# Designing a minibinder for a Eucalyptus rhamnosyltransferase

The target is a myricetin 3-O-rhamnosyltransferase UGT77B2-like protein from Eucalyptus grandis, possibly just one domain of it.

Target sequence: MPSPGEVAALAEALESTGTPFLWSLKEHMMVHMPEGFLERTGAQGKIVPWAPQSRVLSHPAYGAHVTHCGYNSVFESVAGGVPMICMPSWADNAMNARMVKEGWGIGVGVGVEGGGAITKSGMTKALEAVLRGEEGKEMRKKVGELRARLAEAAGPGGSVEADFKVLVELISAA

Starting minibinder: SSDLFDNIYFYGPDAEILFEAVKEAFEEAKKDPEDLAEFKEEFMRDNGFDPEEFEEMADFFGIDLN

A model of the two together, with the target as the first chain:
Amino acid sequence: MPSPGEVAALAEALESTGTPFLWSLKEHMMVHMPEGFLERTGAQGKIVPWAPQSRVLSHPAYGAHVTHCGYNSVFESVAGGVPMICMPSWADNAMNARMVKEGWGIGVGVGVEGGGAITKSGMTKALEAVLRGEEGKEMRKKVGELRARLAEAAGPGGSVEADFKVLVELISAA
Amino acid sequence: SSDLFDNIYFYGPDAEILFEAVKEAFEEAKKDPEDLAEFKEEFMRDNGFDPEEFEEMADFFGIDLN
């Protein structure tokens, strides 16, 4: 679940960059939206109470995934071929985020100010890097390669367990 | 839990296509009772075990579960 500061920073970055979005956000977090955000961005994006992440991330319209880098979300992004913008919330997620960014080259972090607060500027730079930069092109190539390896490992005997085992092996090799 | 997904970049003309992808996922899950059960389990993991909430979610996306 995102922090209030993460909600505000992401909303401001999405609005200022004009990025189309689908945002899965619990209703109680809506109070953290900048005043007027929903009205100003109604044509630009959609806020939904839930989305089936495992399924939509494989749809070709999805070009980036902003995530706390929980293990399941990382797996689902790789399986869908979608690069990540990493906002880790705790130690396990921070390890996953480092692997995503540095080990596999399939995501970027978000810049922070003193005290670790995520900012509009940091999020804006992350969106631009993934969506518009040469760095984003390389990330999409690399995540596509990992996706292909996962699909091959999931062959006739493939399952959630087989996909999990493949991802654990990839993490261990790094 | 596994409810850490929030935001998705749209690579195309507008957010409507991102929204339609969710509806497509619902419609695809409906085709197979076992797949629909897995779909519902993902929902419940993220939102709790109230079956009425799943029906309300389907209604949000304009999906007829019957």

All structures and binding effects here are computed, and it would take experiments to confirm them.

## Around target Trp50 and the binder's N-terminal loop

The first mutant has methionine in place of the binder's Phe26, and it ranks far lower than the starting design, our initial reference. Phe26, in helix 1, rests against the target's Trp50. With methionine there, the model cannot settle on a placement for the binder. Methionine is hydrophobic too, so the missing ingredient may be the flat, rigid ring.

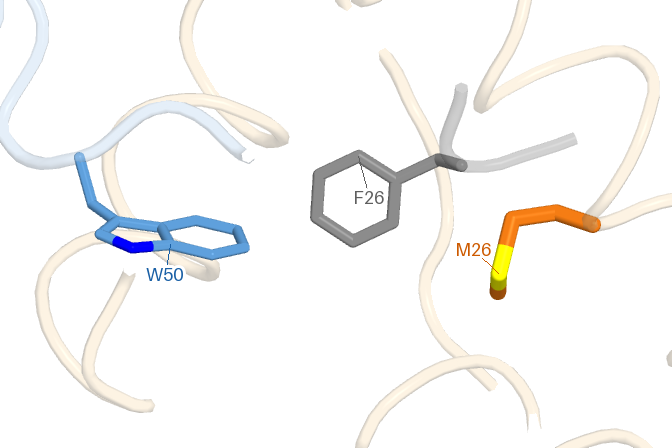
Methionine in place of Phe26, overlaid on the earlier pose beside target Trp50; close-ups show old side chains in gray, new ones in orange and target residues in blue. Dashes in these pictures mark polar contacts in a single prediction; the text counts only contacts that most of the models share.

Leucine in place of Phe5 and phenylalanine in place of Asn7, both in the binder's N-terminal loop, leave predicted affinity about the same. Phe5 only grazes target Ser24, whereas leucine meets target Pro2 and Trp23. Asn7 hydrogen-bonds to target Trp23 and to the backbone of Val66, and phenylalanine trades those bonds for glancing contact. Gains and losses may cancel, and the reference is unchanged.

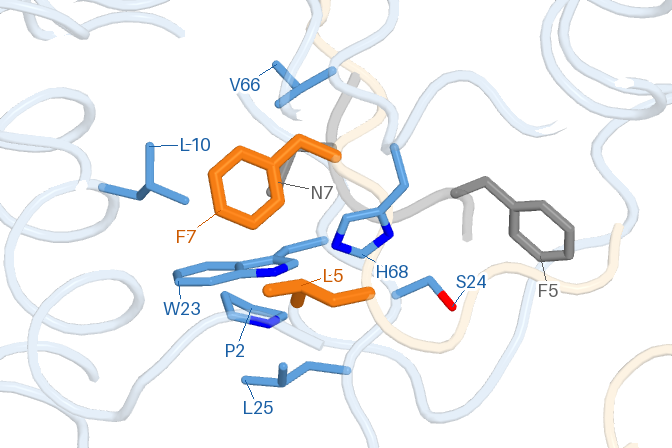
Leucine in place of Phe5 and phenylalanine in place of Asn7, with target Pro2, Trp23, Ser24 and Val66.

With tyrosine in place of Phe39, in helix 2, the binder is far less likely to bind, by the model. Phe39 nestles against the target's Trp50, Pro52 and Arg55, and the mutant has no reliable docked structure. Tyrosine adds only a hydroxyl, which suggests that this spot lacks either the room or a hydrogen-bonding partner for it.

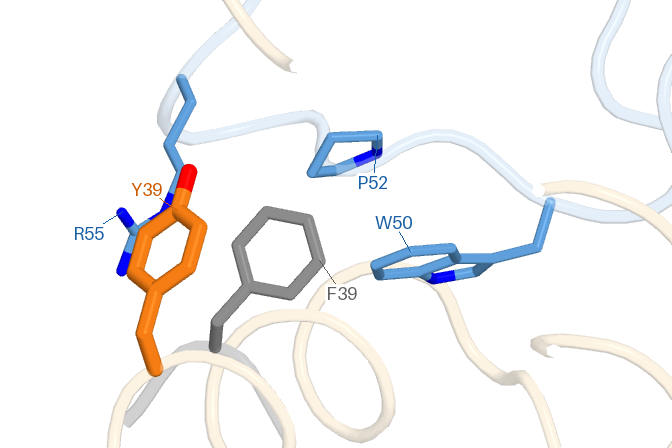
Tyrosine in place of Phe39, overlaid on the earlier pose with target Trp50, Pro52 and Arg55.

Next come methionine in place of Asp6, in the loop, and glutamine in place of Leu18, in helix 1. Together they are expected to hurt badly. Asp6 touches target Pro2, while Leu18 sits among target Phe21, Leu22, Ala61 and Tyr62. A polar amide would plausibly suit that hydrophobic patch poorly, but the mutant's position is too uncertain to inspect, and either swap could contribute.

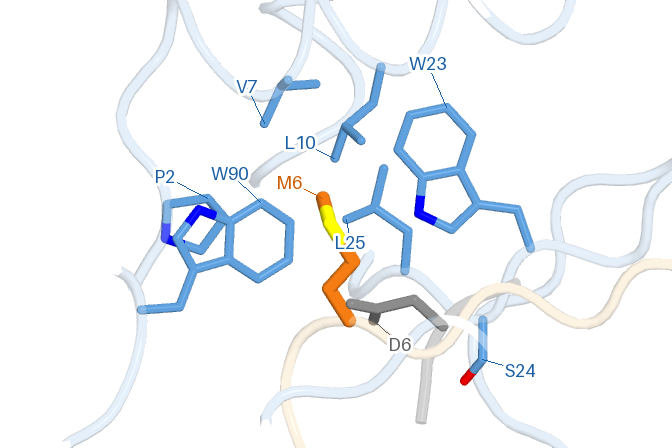
Methionine in place of Asp6, with target Pro2, Trp23 and Ser24 among the residues drawn.

Predicted affinity is much lower with tryptophan in place of Glu42. This helix 2 glutamate lies along target Trp50 and Pro52, and hydrogen-bonds to Ser54 and to the backbone of Gln53 and Ser54. The swap removes a negative charge near target Glu76, yet the model can no longer dock the binder convincingly. A bulky indole cannot accept hydrogen bonds as a carboxylate does, and those bonds probably outweigh any repulsion.

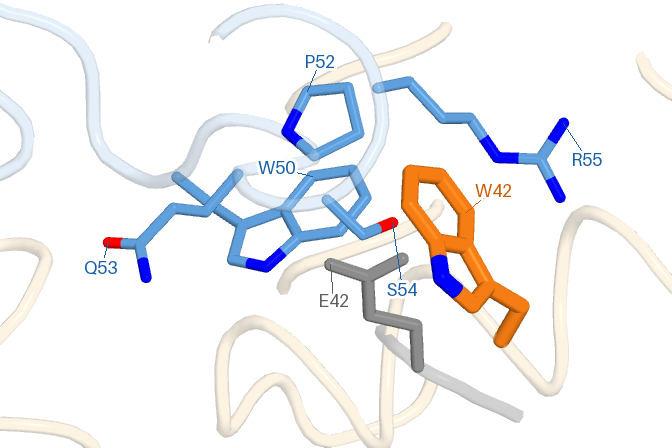
Tryptophan in place of Glu42, overlaid on the earlier pose with target Trp50, Pro52, Gln53 and Ser54.

Back in the loop, a mutant with methionine in place of Leu4 and glutamate in place of Asp6 ranks level with the reference. Leu4 touches target His68 and Trp90, and methionine keeps only Trp90. Glutamate leaves target Pro2 and hydrogen-bonds to Ser73. The loop seems able to rearrange without net benefit, and neither swap is kept.

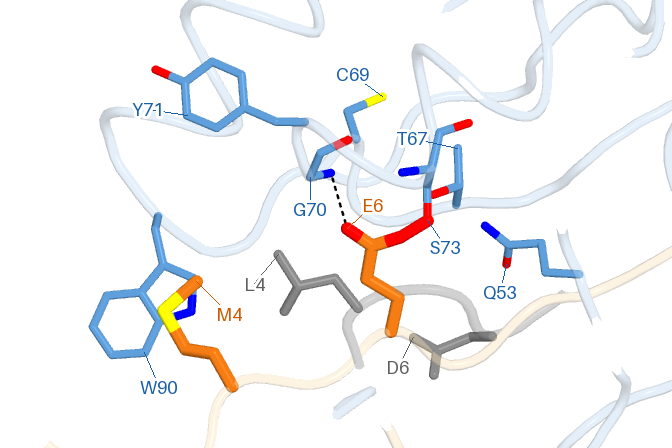
Methionine in place of Leu4 and glutamate in place of Asp6, with target Ser73 and Trp90 and the old binder overlaid on the new pose.

## The binder's strand near target Pro20 and Ala61

Tryptophan in place of Phe5, paired with lysine in place of Phe10 in the binder's strand, makes binding much less likely, by the model. Both original rings make only light contact, Phe5 with target Ser24 and Phe10 with target Pro20 and Ala61. The mutant yields no trustworthy complex, and such slight contacts do not explain so large a drop.

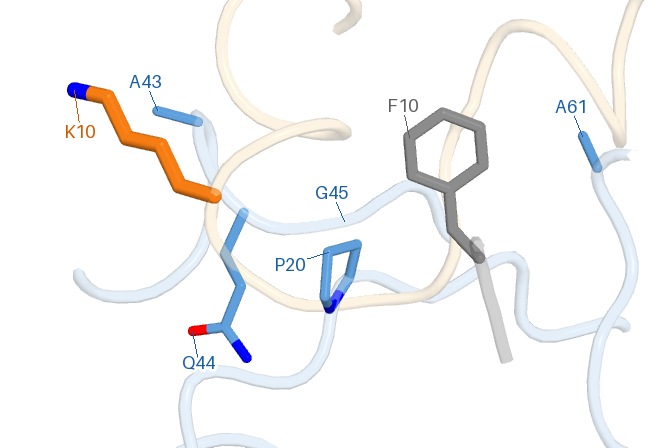
Lysine in place of Phe10, overlaid on the earlier pose with target Pro20 and Ala61.

Phenylalanine in place of Tyr11, in the strand, and glutamate in place of Asp35, in helix 2, are expected to make little difference. Tyr11 skims target Pro60 and Ala61, while phenylalanine settles against Tyr62, Gly63 and Leu131. Glutamate preserves the salt bridge to target Arg55 and adds a backbone hydrogen bond to it. The added contacts bring no predicted gain, so the starting design remains the reference.

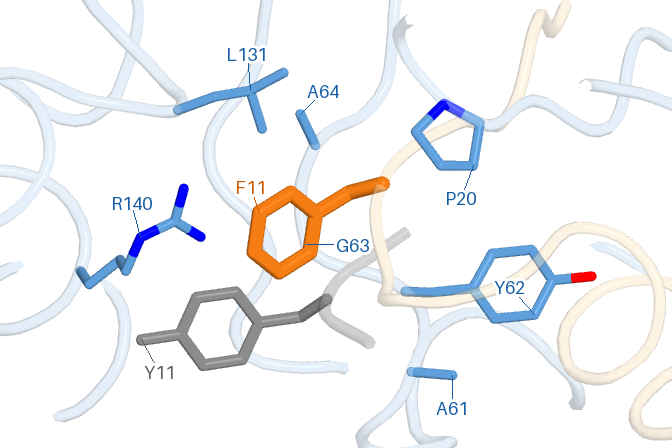
Phenylalanine in place of Tyr11, with target Tyr62, Gly63 and Leu131 and the old binder overlaid on the new pose.

Serine in place of Tyr11 ranks higher, and this mutant becomes the reference. Like tyrosine, serine makes only faint contact, here with target Thr19, Pro20, Ala61, Tyr62 and Gly63, so the contacts offer no clear explanation. One possibility is that a small side chain lets the strand lie more comfortably against the target than either ring does.

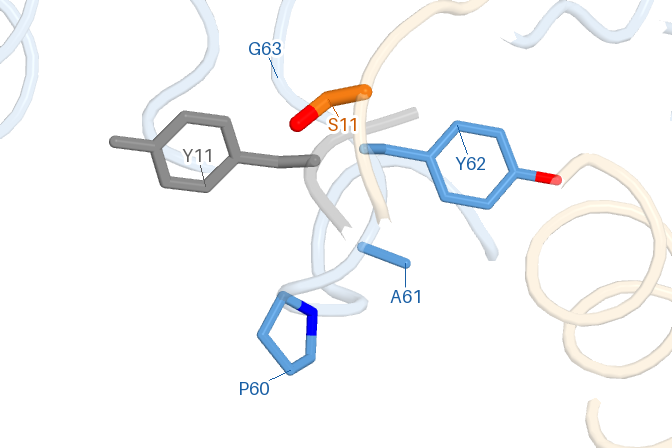
Serine in place of Tyr11, with target Pro60, Ala61, Tyr62 and Gly63.

## The helices along target Gly45 to Trp50

On the Ser11 reference, tyrosine in place of Phe19 and leucine in place of Asp46 give far lower predicted affinity. In helix 1, tyrosine retains Phe19's contacts with target Lys46 and Val48 and adds Leu22. In helix 2, the binder's Asp46 hydrogen-bonds to target Trp50, whereas leucine finds no lasting partner. Binder Glu42 also loses touch with target Pro52. The missing bond to Trp50 is a plausible cause, though the two swaps are not tested apart.

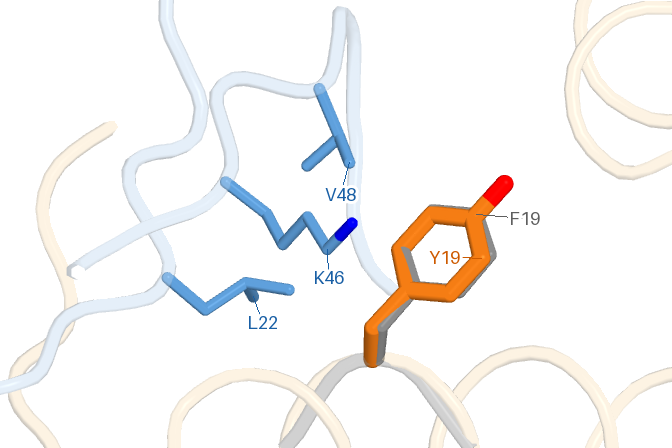
Tyrosine in place of Phe19, with target Leu22, Lys46 and Val48.

A mutant carrying phenylalanine in place of Ile17 and leucine in place of Phe60 ranks far below the reference. At position 17, in helix 1, either side chain just brushes target His59 and Ala61. Phe60, in helix 3, covers target Val48 and Pro49, but the smaller leucine reaches only Pro49. Binder Phe19 also loses Val48, and binder Glu16 loses its salt bridge to target Lys46. Despite some new contacts nearby, the pair appears to loosen the hold on this stretch.

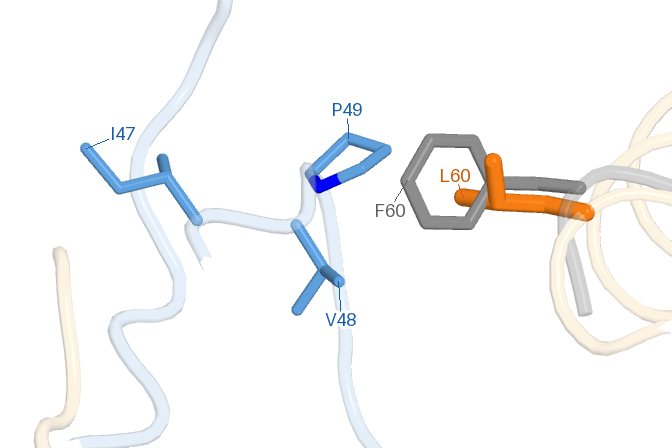
Leucine in place of Phe60, with target Ile47, Val48 and Pro49.

Combining tryptophan in place of Phe5 with lysine in place of Ala15 is expected to hurt a great deal. Phe5 touches target His68 in this reference, and tryptophan extends to Trp90 and Asn93 as well. Ala15, in helix 1, sits against target Gly45. Lysine spreads over target Gly42 through Gly45 and brings its positive charge near target Lys46. Repulsion could be the trouble, but Trp5 has now appeared in two low-ranking mutants and may share the responsibility.

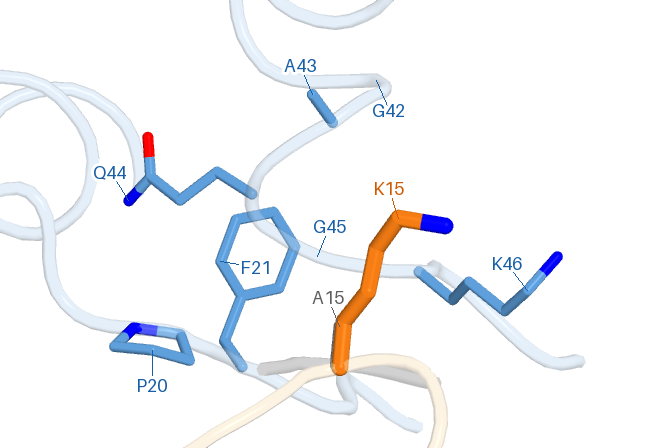
Lysine in place of Ala15, with the target stretch from Gly42 to Lys46.

With glutamate in place of Phe5 and serine in place of Phe61, the model finds binding far less likely. Phe5 leans on target His68, and Phe61, in helix 3, on target Val48. Both rings give way to polar groups, and no dependable binding arrangement emerges. Lost hydrophobic contact at either site, or a less stable binder fold, could account for it.

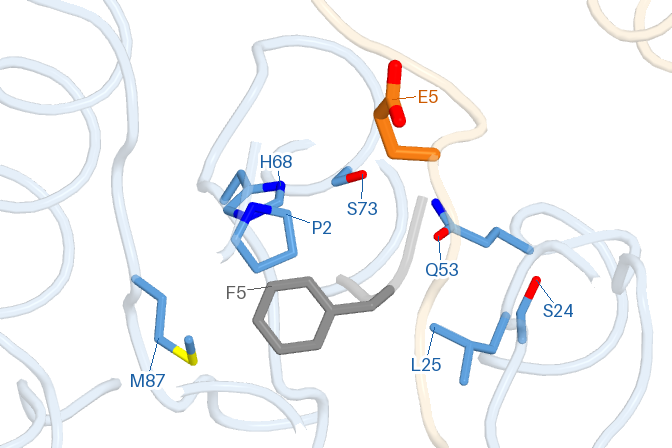
Glutamate in place of Phe5, overlaid on the earlier pose with target Ser24, His68 and Met87.

## The strand and its neighbors, from target Leu22 to Val66

Leucine in place of Tyr9, in the strand, together with methionine in place of Leu18, raises predicted affinity. This mutant takes over as the reference, with Ser11 retained. Met18 keeps the same partners as Leu18: target Phe21, Leu22, Ala61 and Tyr62.

The strand changes more. Tyr9 pairs its backbone with target Leu22 and lies among Gln53, Leu57, Tyr62 and His65. Leu9 instead pairs with target Val66 and tucks against Leu10, Phe21 and Trp23. Binder Phe10 inherits the backbone bond to Leu22, and binder Ile8 pairs with target Ser24. The strand seems to have slipped by one residue, giving leucine a hydrophobic pocket. That may explain the gain, although neither swap is tested alone.

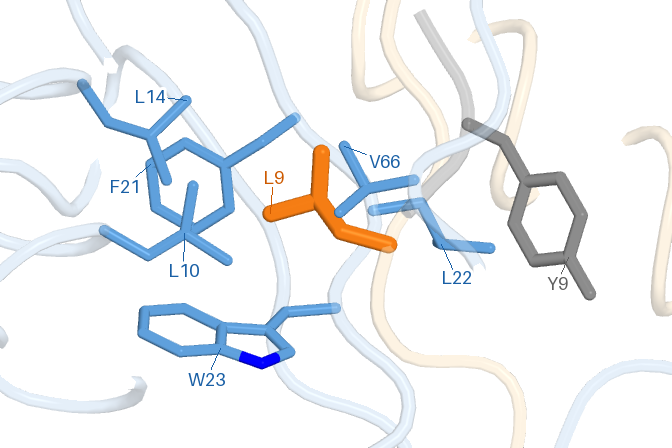
Leucine in place of Tyr9, with target Leu10, Phe21, Trp23 and Val66 and the old binder overlaid on the new pose.

Glutamate in place of Asn7 ranks lower than this new reference. Asn7, in the loop just before the strand, now hydrogen-bonds to target Gln53, while glutamate merely grazes target Ser24. In this arrangement, the short, neutral amide probably fits Gln53 better than a longer, charged side chain.

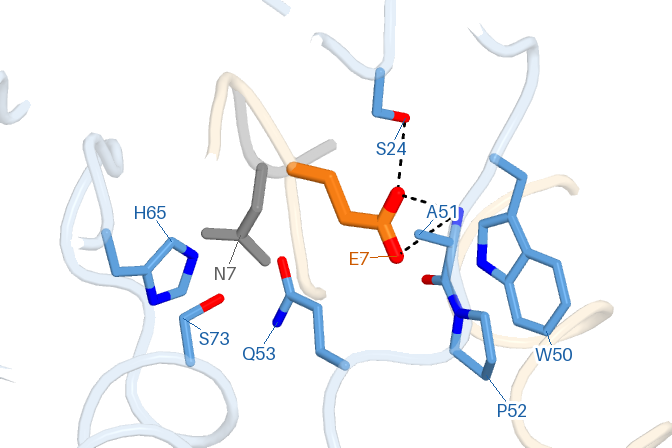
Glutamate in place of Asn7, with target Ser24 and Gln53 among the residues drawn.

Predicted affinity falls sharply with phenylalanine in place of Ala25, in helix 1. Alanine touches target Arg55, and the ring reaches Pro52, Val56 and His59 too. Meanwhile, binder Asp35 loses its backbone hydrogen bond to Arg55, and binder Ile17 and Glu42 lose packing against target Ala61 and Ser54, respectively. The ring likely acts as a wedge, making its own contacts at the expense of those around it.

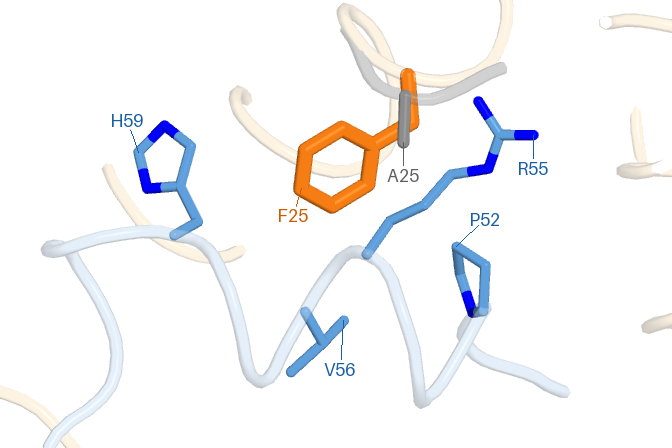
Phenylalanine in place of Ala25, with target Pro52, Arg55, Val56 and His59.

Methionine in place of Asp6, this time alone, is expected to hurt. Asp6 sits lightly near target Met1 and His68. Methionine presses against His68, while binder Ile8 loses that same contact and binder Glu42 loses packing against target Ser54. The new side chain may simply displace a useful neighbor.

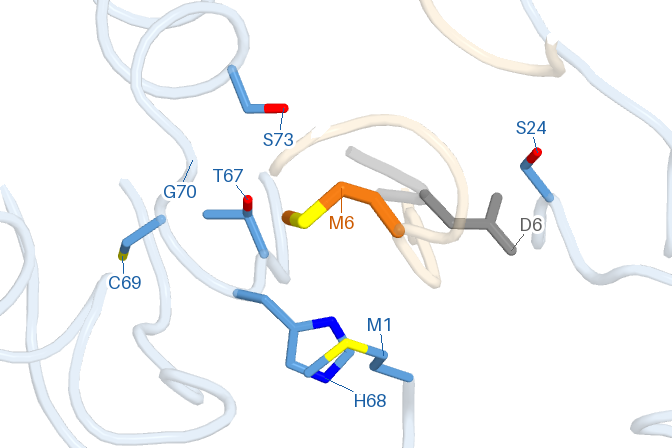
Methionine in place of Asp6, with target Met1, Ser24 and His68.

Tyrosine in place of Leu9, along with glutamate in place of Asp35, leaves the binder less likely to bind, by the model. The restored tyrosine gives up leucine's snug pocket and its backbone bond to target Val66, only skimming residues such as Phe21 and Trp23. Glu35 keeps the salt bridge to target Arg55 but drops the backbone hydrogen bond. Since Glu35 was part of a neutral mutant earlier, tyrosine is the likelier cause, though it is not isolated here.

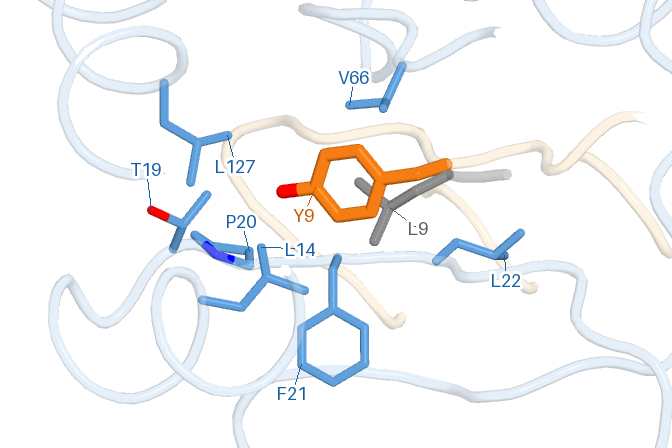
Tyrosine in place of Leu9, with target Phe21, Leu22 and Val66 among the residues drawn.

A mutant with leucine in place of Phe10 has lower predicted affinity. In the shifted strand, Phe10 pairs its backbone with target Leu22 and fills the space among Ala51, Gln53, Leu57, Tyr62 and His65. Leucine loses that pairing and makes only loose contact with target Phe21, Leu22, Tyr62 and Ala64. This site appears to need a large aromatic ring.

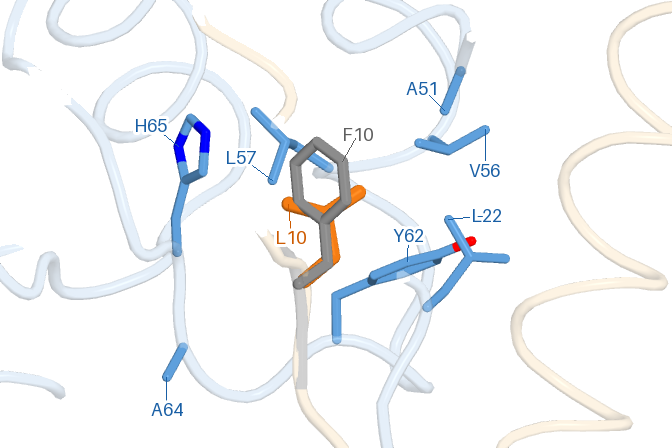
Leucine in place of Phe10, with target Leu22, Ala51, Leu57, Tyr62 and His65.

## The whole interface

The best design carries leucine in place of Tyr9, serine in place of Tyr11 and methionine in place of Leu18. It ranks far higher than the start, and the model is confident about its interface.

Final sequence: SSDLFDNILFSGPDAEIMFEAVKEAFEEAKKDPEDLAEFKEEFMRDNGFDPEEFEEMADFFGIDLN

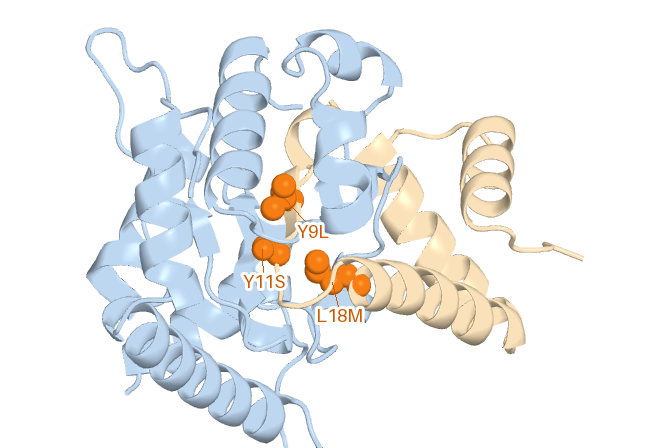
The final complex, with the target in pale blue, the binder in pale orange and the side chains that differ from the start as orange spheres.

The predictions favor a binder strand that pairs its backbone with target Leu22, Ser24 and Val66. Along it, they favor leucine at position 9 against target Phe21 and Trp23, phenylalanine at 10 against Leu57 and Tyr62, and serine at 11, which in the final model bonds to the backbone of target Pro20, Gly63 and Ala64. Just before the strand, Asn7 supplies an amide for target Gln53.

In the helices, the favored design keeps a hydrophobic side chain at binder position 18 and small alanines at 15 and 25. Its Phe19, Phe60 and Phe61 cover target Val48, and its Phe39 meets target Trp50 and Pro52. Phe26 also looks worth keeping, although its contact with Trp50 is not evident in the final model. Acidic side chains complete the interface, with binder Glu16 at target Lys46, Asp35 at Arg55, Glu42 at Ser54 and Asp46 at Trp50.

Single swaps argue against bulky rings at binder positions 25 and 42, a hydroxyl on Phe39, loss of the ring at 10 or 26, methionine at 6 and glutamate at 7. Paired swaps, less conclusively, argue against a positive charge beside target Lys46 and polar residues at binder positions 18 and 61. Above all, the predictions favor side chains that fit without disturbing their neighbors, even when a larger one would touch more of the target.